# Mutating a minibinder against a Mycobacteriales toxin-antitoxin protein

The target was a toxin-antitoxin system protein from Mycobacteriales, or possibly one domain of it.

Target sequence: MAGRPHKGDRALIQTRPFDEVLHLVIGRQHAAGIKELSPYLADVLAIHVGREDLVAELGQRQSLPLDQDTDDLLAPYPGRRTLVQTRPHREVWTAVHERQKSAGVSSVSQYVADVLAMHVGREDLVVELGRKEGLPLAM

Starting binder sequence: SEEELIEKLRKVLEPVVREFGKSKGYSEAFIEEMLEEAVNAALLYVRDDGDFEDVDDSIIEVAKESFLEFLEAGGELDEESKKLIEELFAKQ

This is the structural model for those sequences.
């Protein structure tokens, strides 16, 4: 019992979303009644990779489209990013890594930052995801 | 409390993170930032598992496992670094 065993069904993801995206994500977290950011992000990623069975706290899987909320906020973007960290289920972690590689995004950190931007309706703040997605990948 | 947990995690992590960063030639500013981020990762490791009130008995193992995960998530973990980290924590 010394040295508590690692709970081997979770693994760490780091990401640095723009502050504007992060603020919107936190707003959704609070609206969903989830007290901590890390579990909220883990659930968002589980849904993103199609593993709703691994969602722990996010209530109904109700993605209201946050569409057409996209003002052009290009001009005074703060440029600041804040590191956030989450510990999704290992199967979700693995699927995120597989999707990052399939999408050709340079890192999991950037992949997840782009996913979060899309999650909150800020596709204008996506940096890498989808830049070459007009071509289906044969392999 | 959370503040007490953060201080305990920092106390264990700081000497290891600094020595690892020094061995990699990282700047002092980068090491300071990495330490802050590593402490947060360790906090999540404990808090997401919901069992932090027993962490005192496992503090070194928690710090080690969380830091290895932190380096892996940042793309900085290879076999050589893993061995170094295990050695540094064994000296605690």
């Amino acid at each position: 019992m010394a040295g508590r065993p690692h709970k081997g069904d979770r693994a760490l993801i780091q990401t640095r979303p723009f502050d504007e995206v992060l603020h919107l994500v936190i707003g959704r977290q609070h609206a969903a009644g989830i007290k901590e950011l890390s579990p909220y992000l883990a659930d968002v990623l589980a849904i993103h990779v199609g593993r709703e069975d691994l969602v722990a706290e996010l209530g109904q899987r109700q993605s209201l489209p946050l569409d057409q909320d996209t003002d052009d906020l290009l001009a005074p973007y703060p440029g600041r990013r804040t590191l956030v960290q989450t510990r999704p289920h290992r199967e979700v972690w693995t699927a995120v890594h597989e999707r990052q590689k399939s999408a050709g995004v340079s890192s999991v950190s950037q992949y997840v930052a782009d996913v979060l931007a899309m999650h909150v309706g800020r596709e204008d703040l996506v940096v890498e995801l989808g830049r070459k997605e007009g071509l289906p990948l044969a392999m | 409390s959370e503040e007490e947990l953060i201080e305990k995690l920092r106390k264990v992590l700081e000497p290891v993170v600094r020595e690892f960063g020094k061995s990699k030639g990282y700047s002092e500013a980068f090491i300071e930032e990495m330490l802050e981020e590593a402490v947060n990762a360790a906090l999540l490791y404990v808090r997401d598992d919901g069992d932090f009130e027993d962490v005192d008995d496992s503090i070194i193992e928690v710090a080690k496992e969380s830091f290895l995960e932190f380096l892996e998530a940042g793309g900085e973990l290879d076999e050589e670094s893993k061995k170094l980290i295990e050695e540094l924590f064994a000296k605690q």

All structures and binding effects here were predicted rather than measured, so experiments might show something different.

## Asn40 to Leu and Lys64 to Arg

Binder Asn40, on helix 2, hydrogen-bonded to target Gln85, while Lys64, on helix 3, had no steady target contact. With both mutated, the variant was a poorer predicted binder than the starting design and was dropped.

Leu40 settled against target Leu83 and the binder shifted, losing the backbone hydrogen bonds that linked its Glu37 and Ala41 to target Gln85. A bulky hydrophobic side chain may have pulled helix 2 out of register, though neither mutation was tested alone.

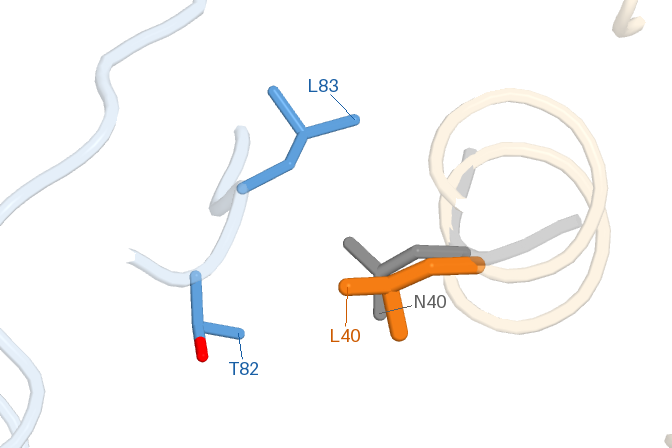
Asn40 to Leu near target Thr82 and Leu83, with the old binder overlaid on the new pose (old side chain gray, new orange, target residues blue). In every panel, a dashed line is a polar contact in that particular model; the text counts only contacts that most of the models share.

## Arg47 to Lys

On helix 2, binder Arg47 formed a salt bridge with target Glu36. Lysine gave a better predicted binder, which became the working design.

Lys47 made the same salt bridge, so a positive charge appeared to suit this site, but the contacts did not explain lysine's advantage.

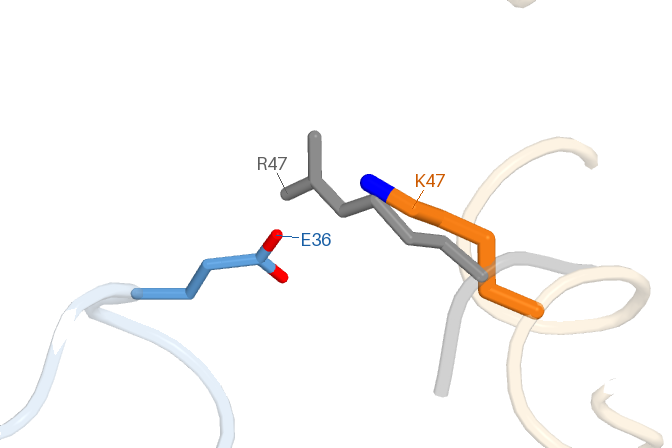
Arg47 to Lys beside target Glu36.

## Glu37 to Asp

Binder Glu37, also on helix 2, had a salt bridge with target Arg16, lay against Leu83 and made a backbone hydrogen bond to Gln85. The aspartate variant was a better predicted binder and was carried forward.

Asp37 kept the contacts with target Leu83 and Gln85 but gave up Arg16, and binder Phe70 lost its backbone hydrogen bond to target Gln14. Those losses did not account for a gain; perhaps the shorter side chain fitted more easily.

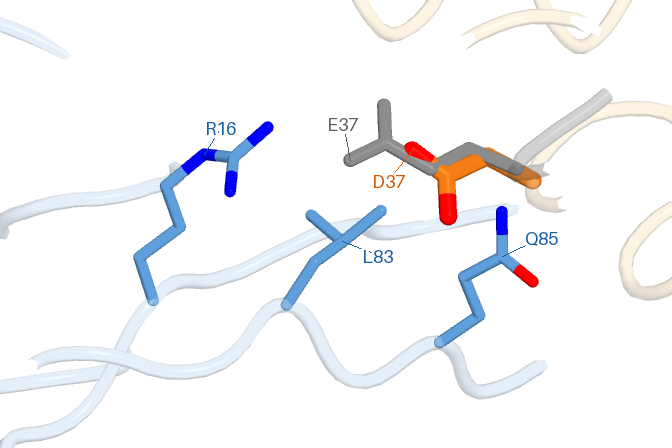
Glu37 to Asp with target Arg16, Leu83 and Gln85.

## Asn40 to Ala and Val62 to Glu

Binder Asn40 hydrogen-bonded to target Gln85, and Val62, on helix 3, had no lasting partner on the target. Together the mutations produced a better predicted binder, and both entered the working design.

Glu62 formed a salt bridge with target Lys7, while Ala40 only grazed target Gln85. Binder Ala41 lost its backbone hydrogen bond to that glutamine, and the bridge from Lys47 to target Glu36, evidently not present in every model, appeared again. Placing an acid near the target's basic N-terminal stretch plausibly helped, but this variant could not separate the two mutations.

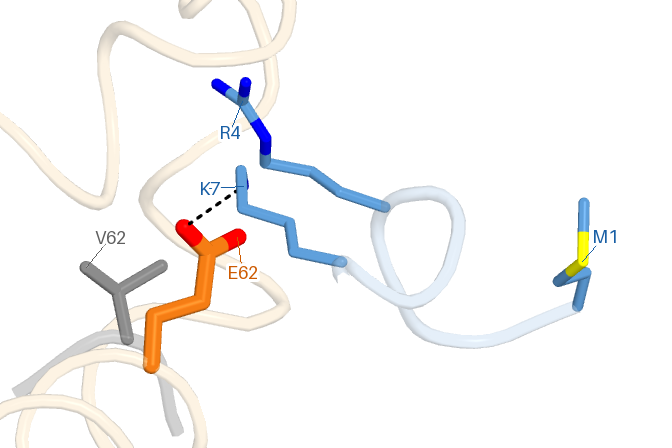
Val62 to Glu with target Met1, Arg4 and Lys7.

## Asp48 to Glu and Glu69 to His

Both original binder residues formed salt bridges with target Arg87. Asp48, on helix 2, also rested against target Lys7 and Arg10. Glu69, on helix 3, lay against target Ala11 and Leu12 and hydrogen-bonded to the Leu12 backbone. The variant was a far poorer predicted binder and was discarded.

It could not be placed reliably on the target. Disturbing both acids around target Arg87 was a possible cause, with each mutation's share unresolved.

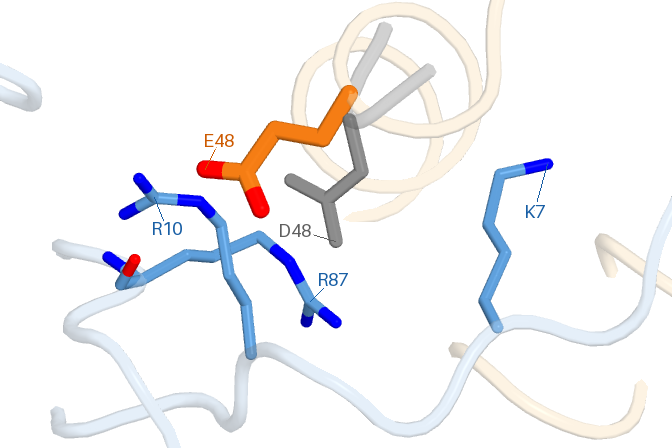
Asp48 to Glu, overlaid on the earlier pose, with target Lys7, Arg10 and Arg87.

## Glu69 to Asn

This mutation replaced the binder glutamate that joined target Arg87 to the Leu12 backbone. The result was a much poorer predicted binder, so Glu69 stayed.

No dependable binding position emerged. Asparagine is neutral and shorter, so it could not form the salt bridge and may have fallen short of the backbone too.

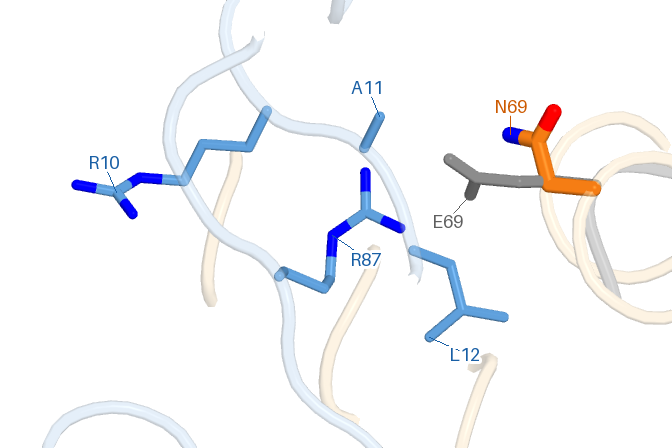
Glu69 to Asn, overlaid on the earlier pose, with target Arg10, Ala11, Leu12 and Arg87.

## Glu69 to His and Glu72 to Asp

Binder Glu69 engaged target Ala11, Leu12 and Arg87, whereas Glu72, a turn further along helix 3, made no steady contact. Changing both left a far poorer predicted binder, which was set aside.

Its placement was too uncertain to read contacts from. Losing the charge at position 69 seemed the likelier cause, as position 72 remained acidic.

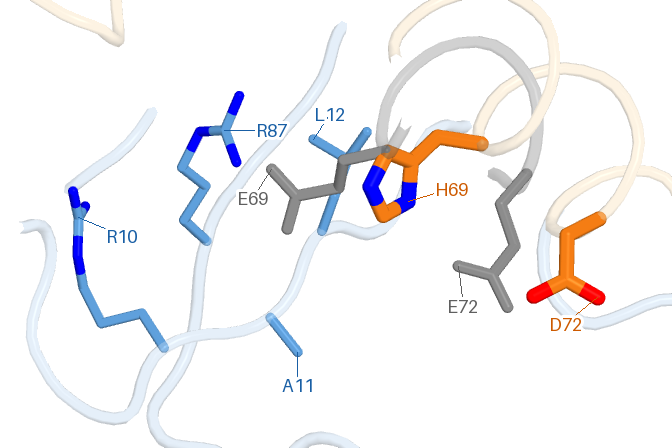
Glu69 to His and Glu72 to Asp with target Arg10, Ala11, Leu12 and Arg87.

## Glu69 to His

Here the only mutation was at binder Glu69, the partner of target Arg87 and the Leu12 backbone. This variant was a far poorer predicted binder and was not kept.

It had no reliable pose, and showed that this mutation alone sufficed for a large loss. Histidine's mostly neutral ring probably could not stand in for a carboxylate beside arginine.

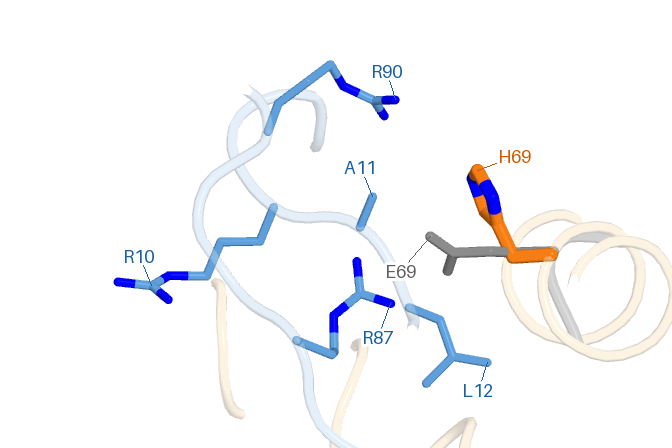
Glu69 to His, overlaid on the earlier pose, with target Arg10, Ala11, Leu12, Arg87 and Arg90.

## Asp48 to Glu

Binder Asp48 sat against target Lys7, Arg10 and Arg87, forming a salt bridge with the last. With glutamate, predicted binding was about the same, and the working design kept aspartate.

Glu48 still leaned on target Arg87, without the salt bridge, and hydrogen-bonded to target Ser38. The new contact may have offset those lost. This tolerance pointed to His69 as the problem when the two were combined.

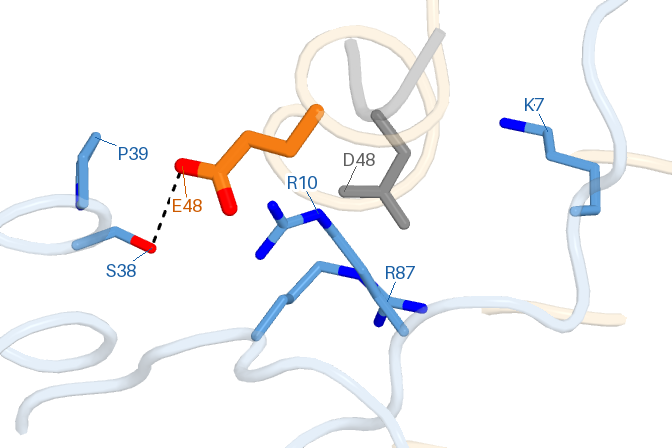
Asp48 to Glu with target Lys7, Arg10, Ser38, Pro39 and Arg87.

## Phe52 to Gly and Glu69 to His

Phe52 lay in a binder loop without steady target contact, while Glu69 held target Ala11, Leu12 and Arg87. A much poorer predicted binder resulted, and neither mutation was retained.

His69 merely brushed those residues and target Arg10, and binder Tyr45 and Glu62 both lost hold of target Lys7. This suggested that Glu69 helped seat the wider interface, although a more flexible glycine loop could have contributed.

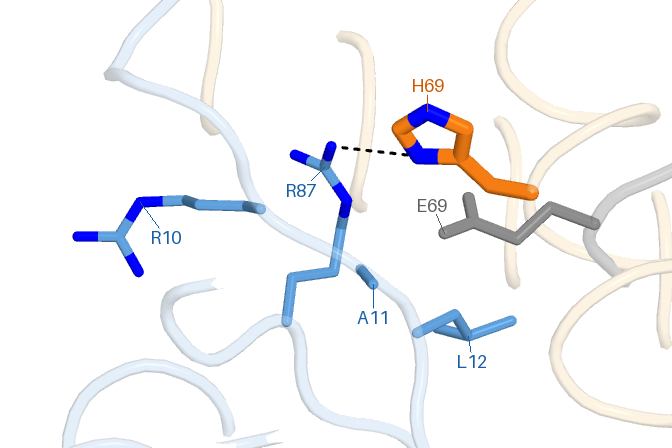
Glu69 to His with target Arg10, Ala11, Leu12 and Arg87.

## Glu62 to Val

This mutation returned binder Glu62, which paired with target Lys7, to its starting identity. The reversion was a far poorer predicted binder, so glutamate remained.

No trustworthy pose was found. With Ala40 in place, the design appeared to depend on a negative charge at position 62, although earlier designs with Asn40 had docked with valine there.

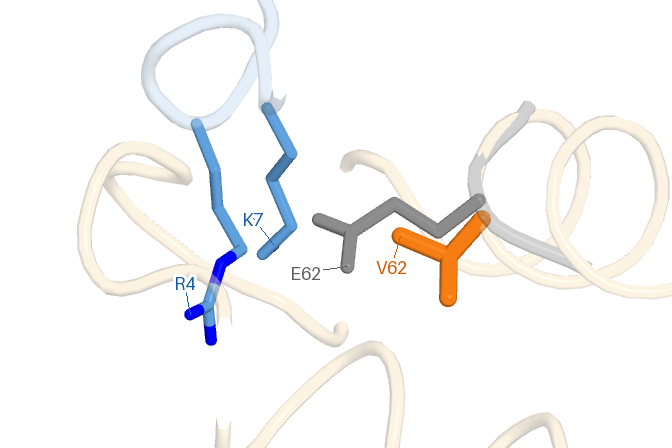
Glu62 to Val, overlaid on the earlier pose, with target Arg4 and Lys7.

## Glu53 to Arg and Asp54 to Tyr

Neither of these acidic binder loop residues touched the target consistently. Replacing them made a far poorer predicted binder, and the working design stood.

The variant's position was uncertain, and direct contacts offered no explanation. Removing two acids and adding a positive charge may have weakened attraction to the target's basic N-terminus, or altered the loop's shape.

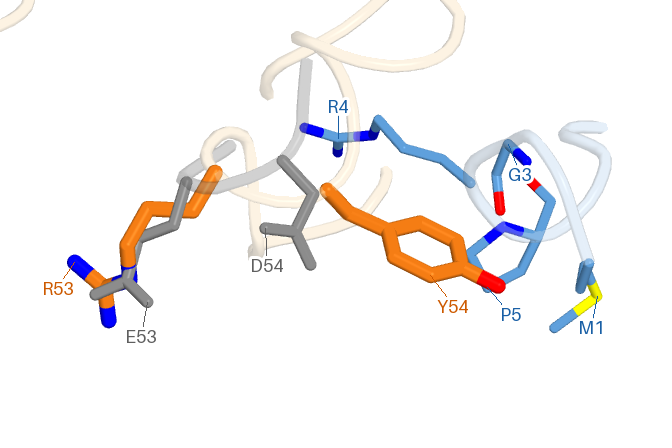
Glu53 to Arg and Asp54 to Tyr, overlaid on the earlier pose, with target Met1, Gly3, Arg4 and Pro5.

## Ser58 to Gln

Binder Ser58, on helix 3, made only glancing contact with target Ala2. The variant was a comparable predicted binder and was not adopted.

Gln58 found no steady partner, which suggested that this peripheral position contributed little with either polar side chain.

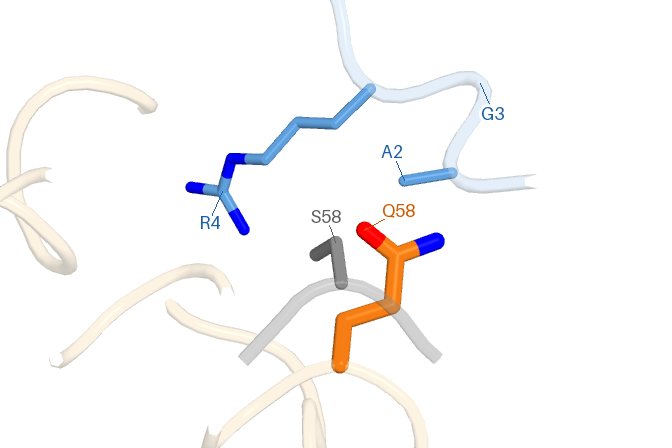
Ser58 to Gln with target Ala2, Gly3 and Arg4.

## Asp56 to Glu and Glu69 to His

On binder helix 3, Asp56 had no regular target contact, while Glu69 met target Ala11, Leu12 and Arg87. The pair yielded a much poorer predicted binder and was dropped.

The binder shifted, leaving His69 against target Leu12 alone. Binder Tyr45 parted from target Lys7, and Asp48 from target Arg10. The missing carboxylate at position 69 was again the probable cause.

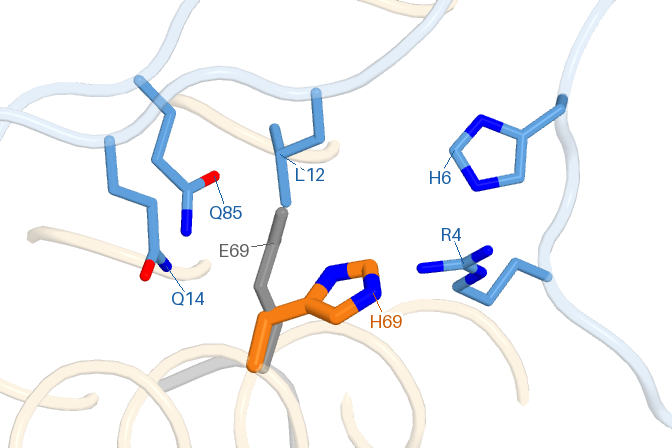
Glu69 to His, with the old binder overlaid on the new pose, near target Arg4, His6, Leu12, Gln14 and Gln85.

## Leu44 to Met and Asp49 to Glu

On binder helix 2, Leu44 nestled against target Ser38, Gln85 and Arg87, and Asp49 scarcely reached target Pro5 and Lys7. This variant was a poorer predicted binder and was not carried forward.

Met44 kept target Gln85 and Arg87 but lost Ser38. Glu49 lay against target Lys7 and hydrogen-bonded to its backbone, and binder Phe70 gained contact with target Gln85. Leucine's branched shape may have mattered more than these additions, but neither mutation was isolated.

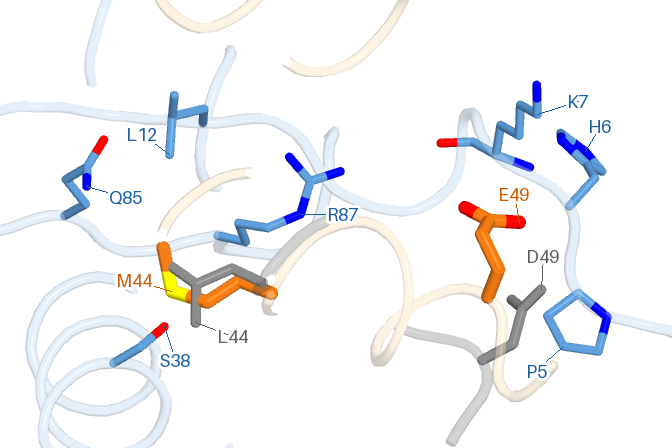
Leu44 to Met and Asp49 to Glu with target residues including Pro5, Lys7, Ser38, Gln85 and Arg87.

## Asp57 to Leu and Glu62 to Asp

Binder Asp57, on helix 3, had no steady target partner, and Glu62 formed the salt bridge with target Lys7. Predicted binding was essentially unchanged, and the working design stayed as it was.

Leu57 made no lasting contact, and the shorter Asp62 only skimmed target Lys7. Set beside the valine result, this suggested that a nearby negative charge mattered more than a close salt bridge, unless Leu57 masked a loss.

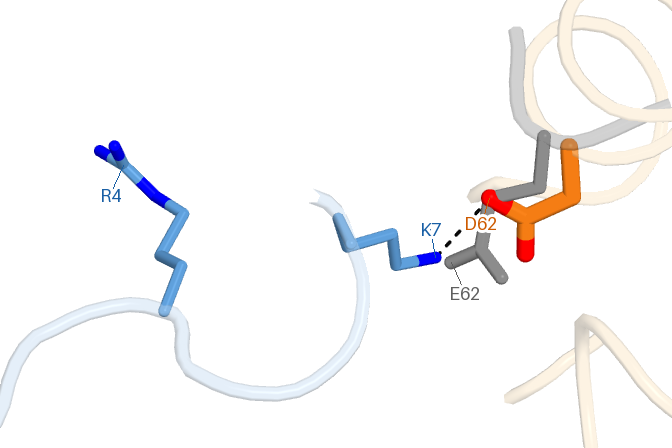
Glu62 to Asp with target Arg4 and Lys7.

## The final design: Glu37 to Asp, Asn40 to Ala, Arg47 to Lys and Val62 to Glu

The best design carried these four mutations. It was a far better predicted binder than the start, with a confidently modelled interface.

Final binder sequence: SEEELIEKLRKVLEPVVREFGKSKGYSEAFIEEMLEDAVAAALLYVKDDGDFEDVDDSIIEEAKESFLEFLEAGGELDEESKKLIEELFAKQ

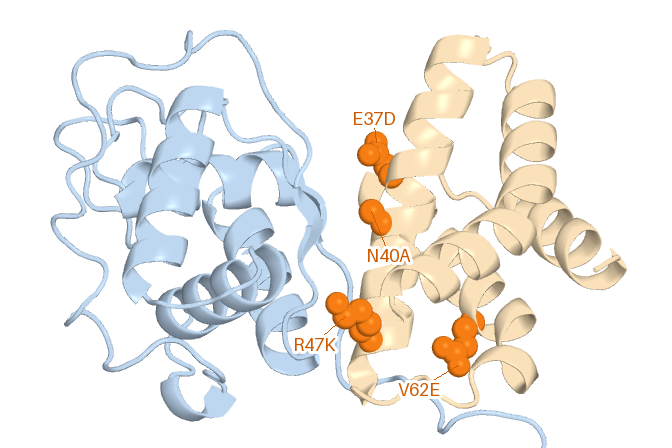
The final complex, with the target pale blue, the binder pale orange and the side chains that differ from the start as orange spheres.

The predictions favored acidic side chains facing the target's basic loops. Binder Glu69 was the clearest case, engaging both target Arg87 and the Leu12 backbone. Either acid appeared acceptable at position 48, near target Arg87, and at position 62, near target Lys7. Lysine was preferred to arginine at position 47, opposite target Glu36, and aspartate to glutamate at position 37, beside target Leu83 and Gln85.

Binder Leu44 and Tyr45 supplied packing around target Arg87, while Phe70, Ala73 and the Gly74 backbone met target Gln14; of these, only Leu44 was varied. The predictions argued most clearly against histidine or asparagine at binder position 69 and valine at 62. Paired mutations also cautioned against leucine at 40, methionine at 44 and replacing the loop acids at 53 and 54.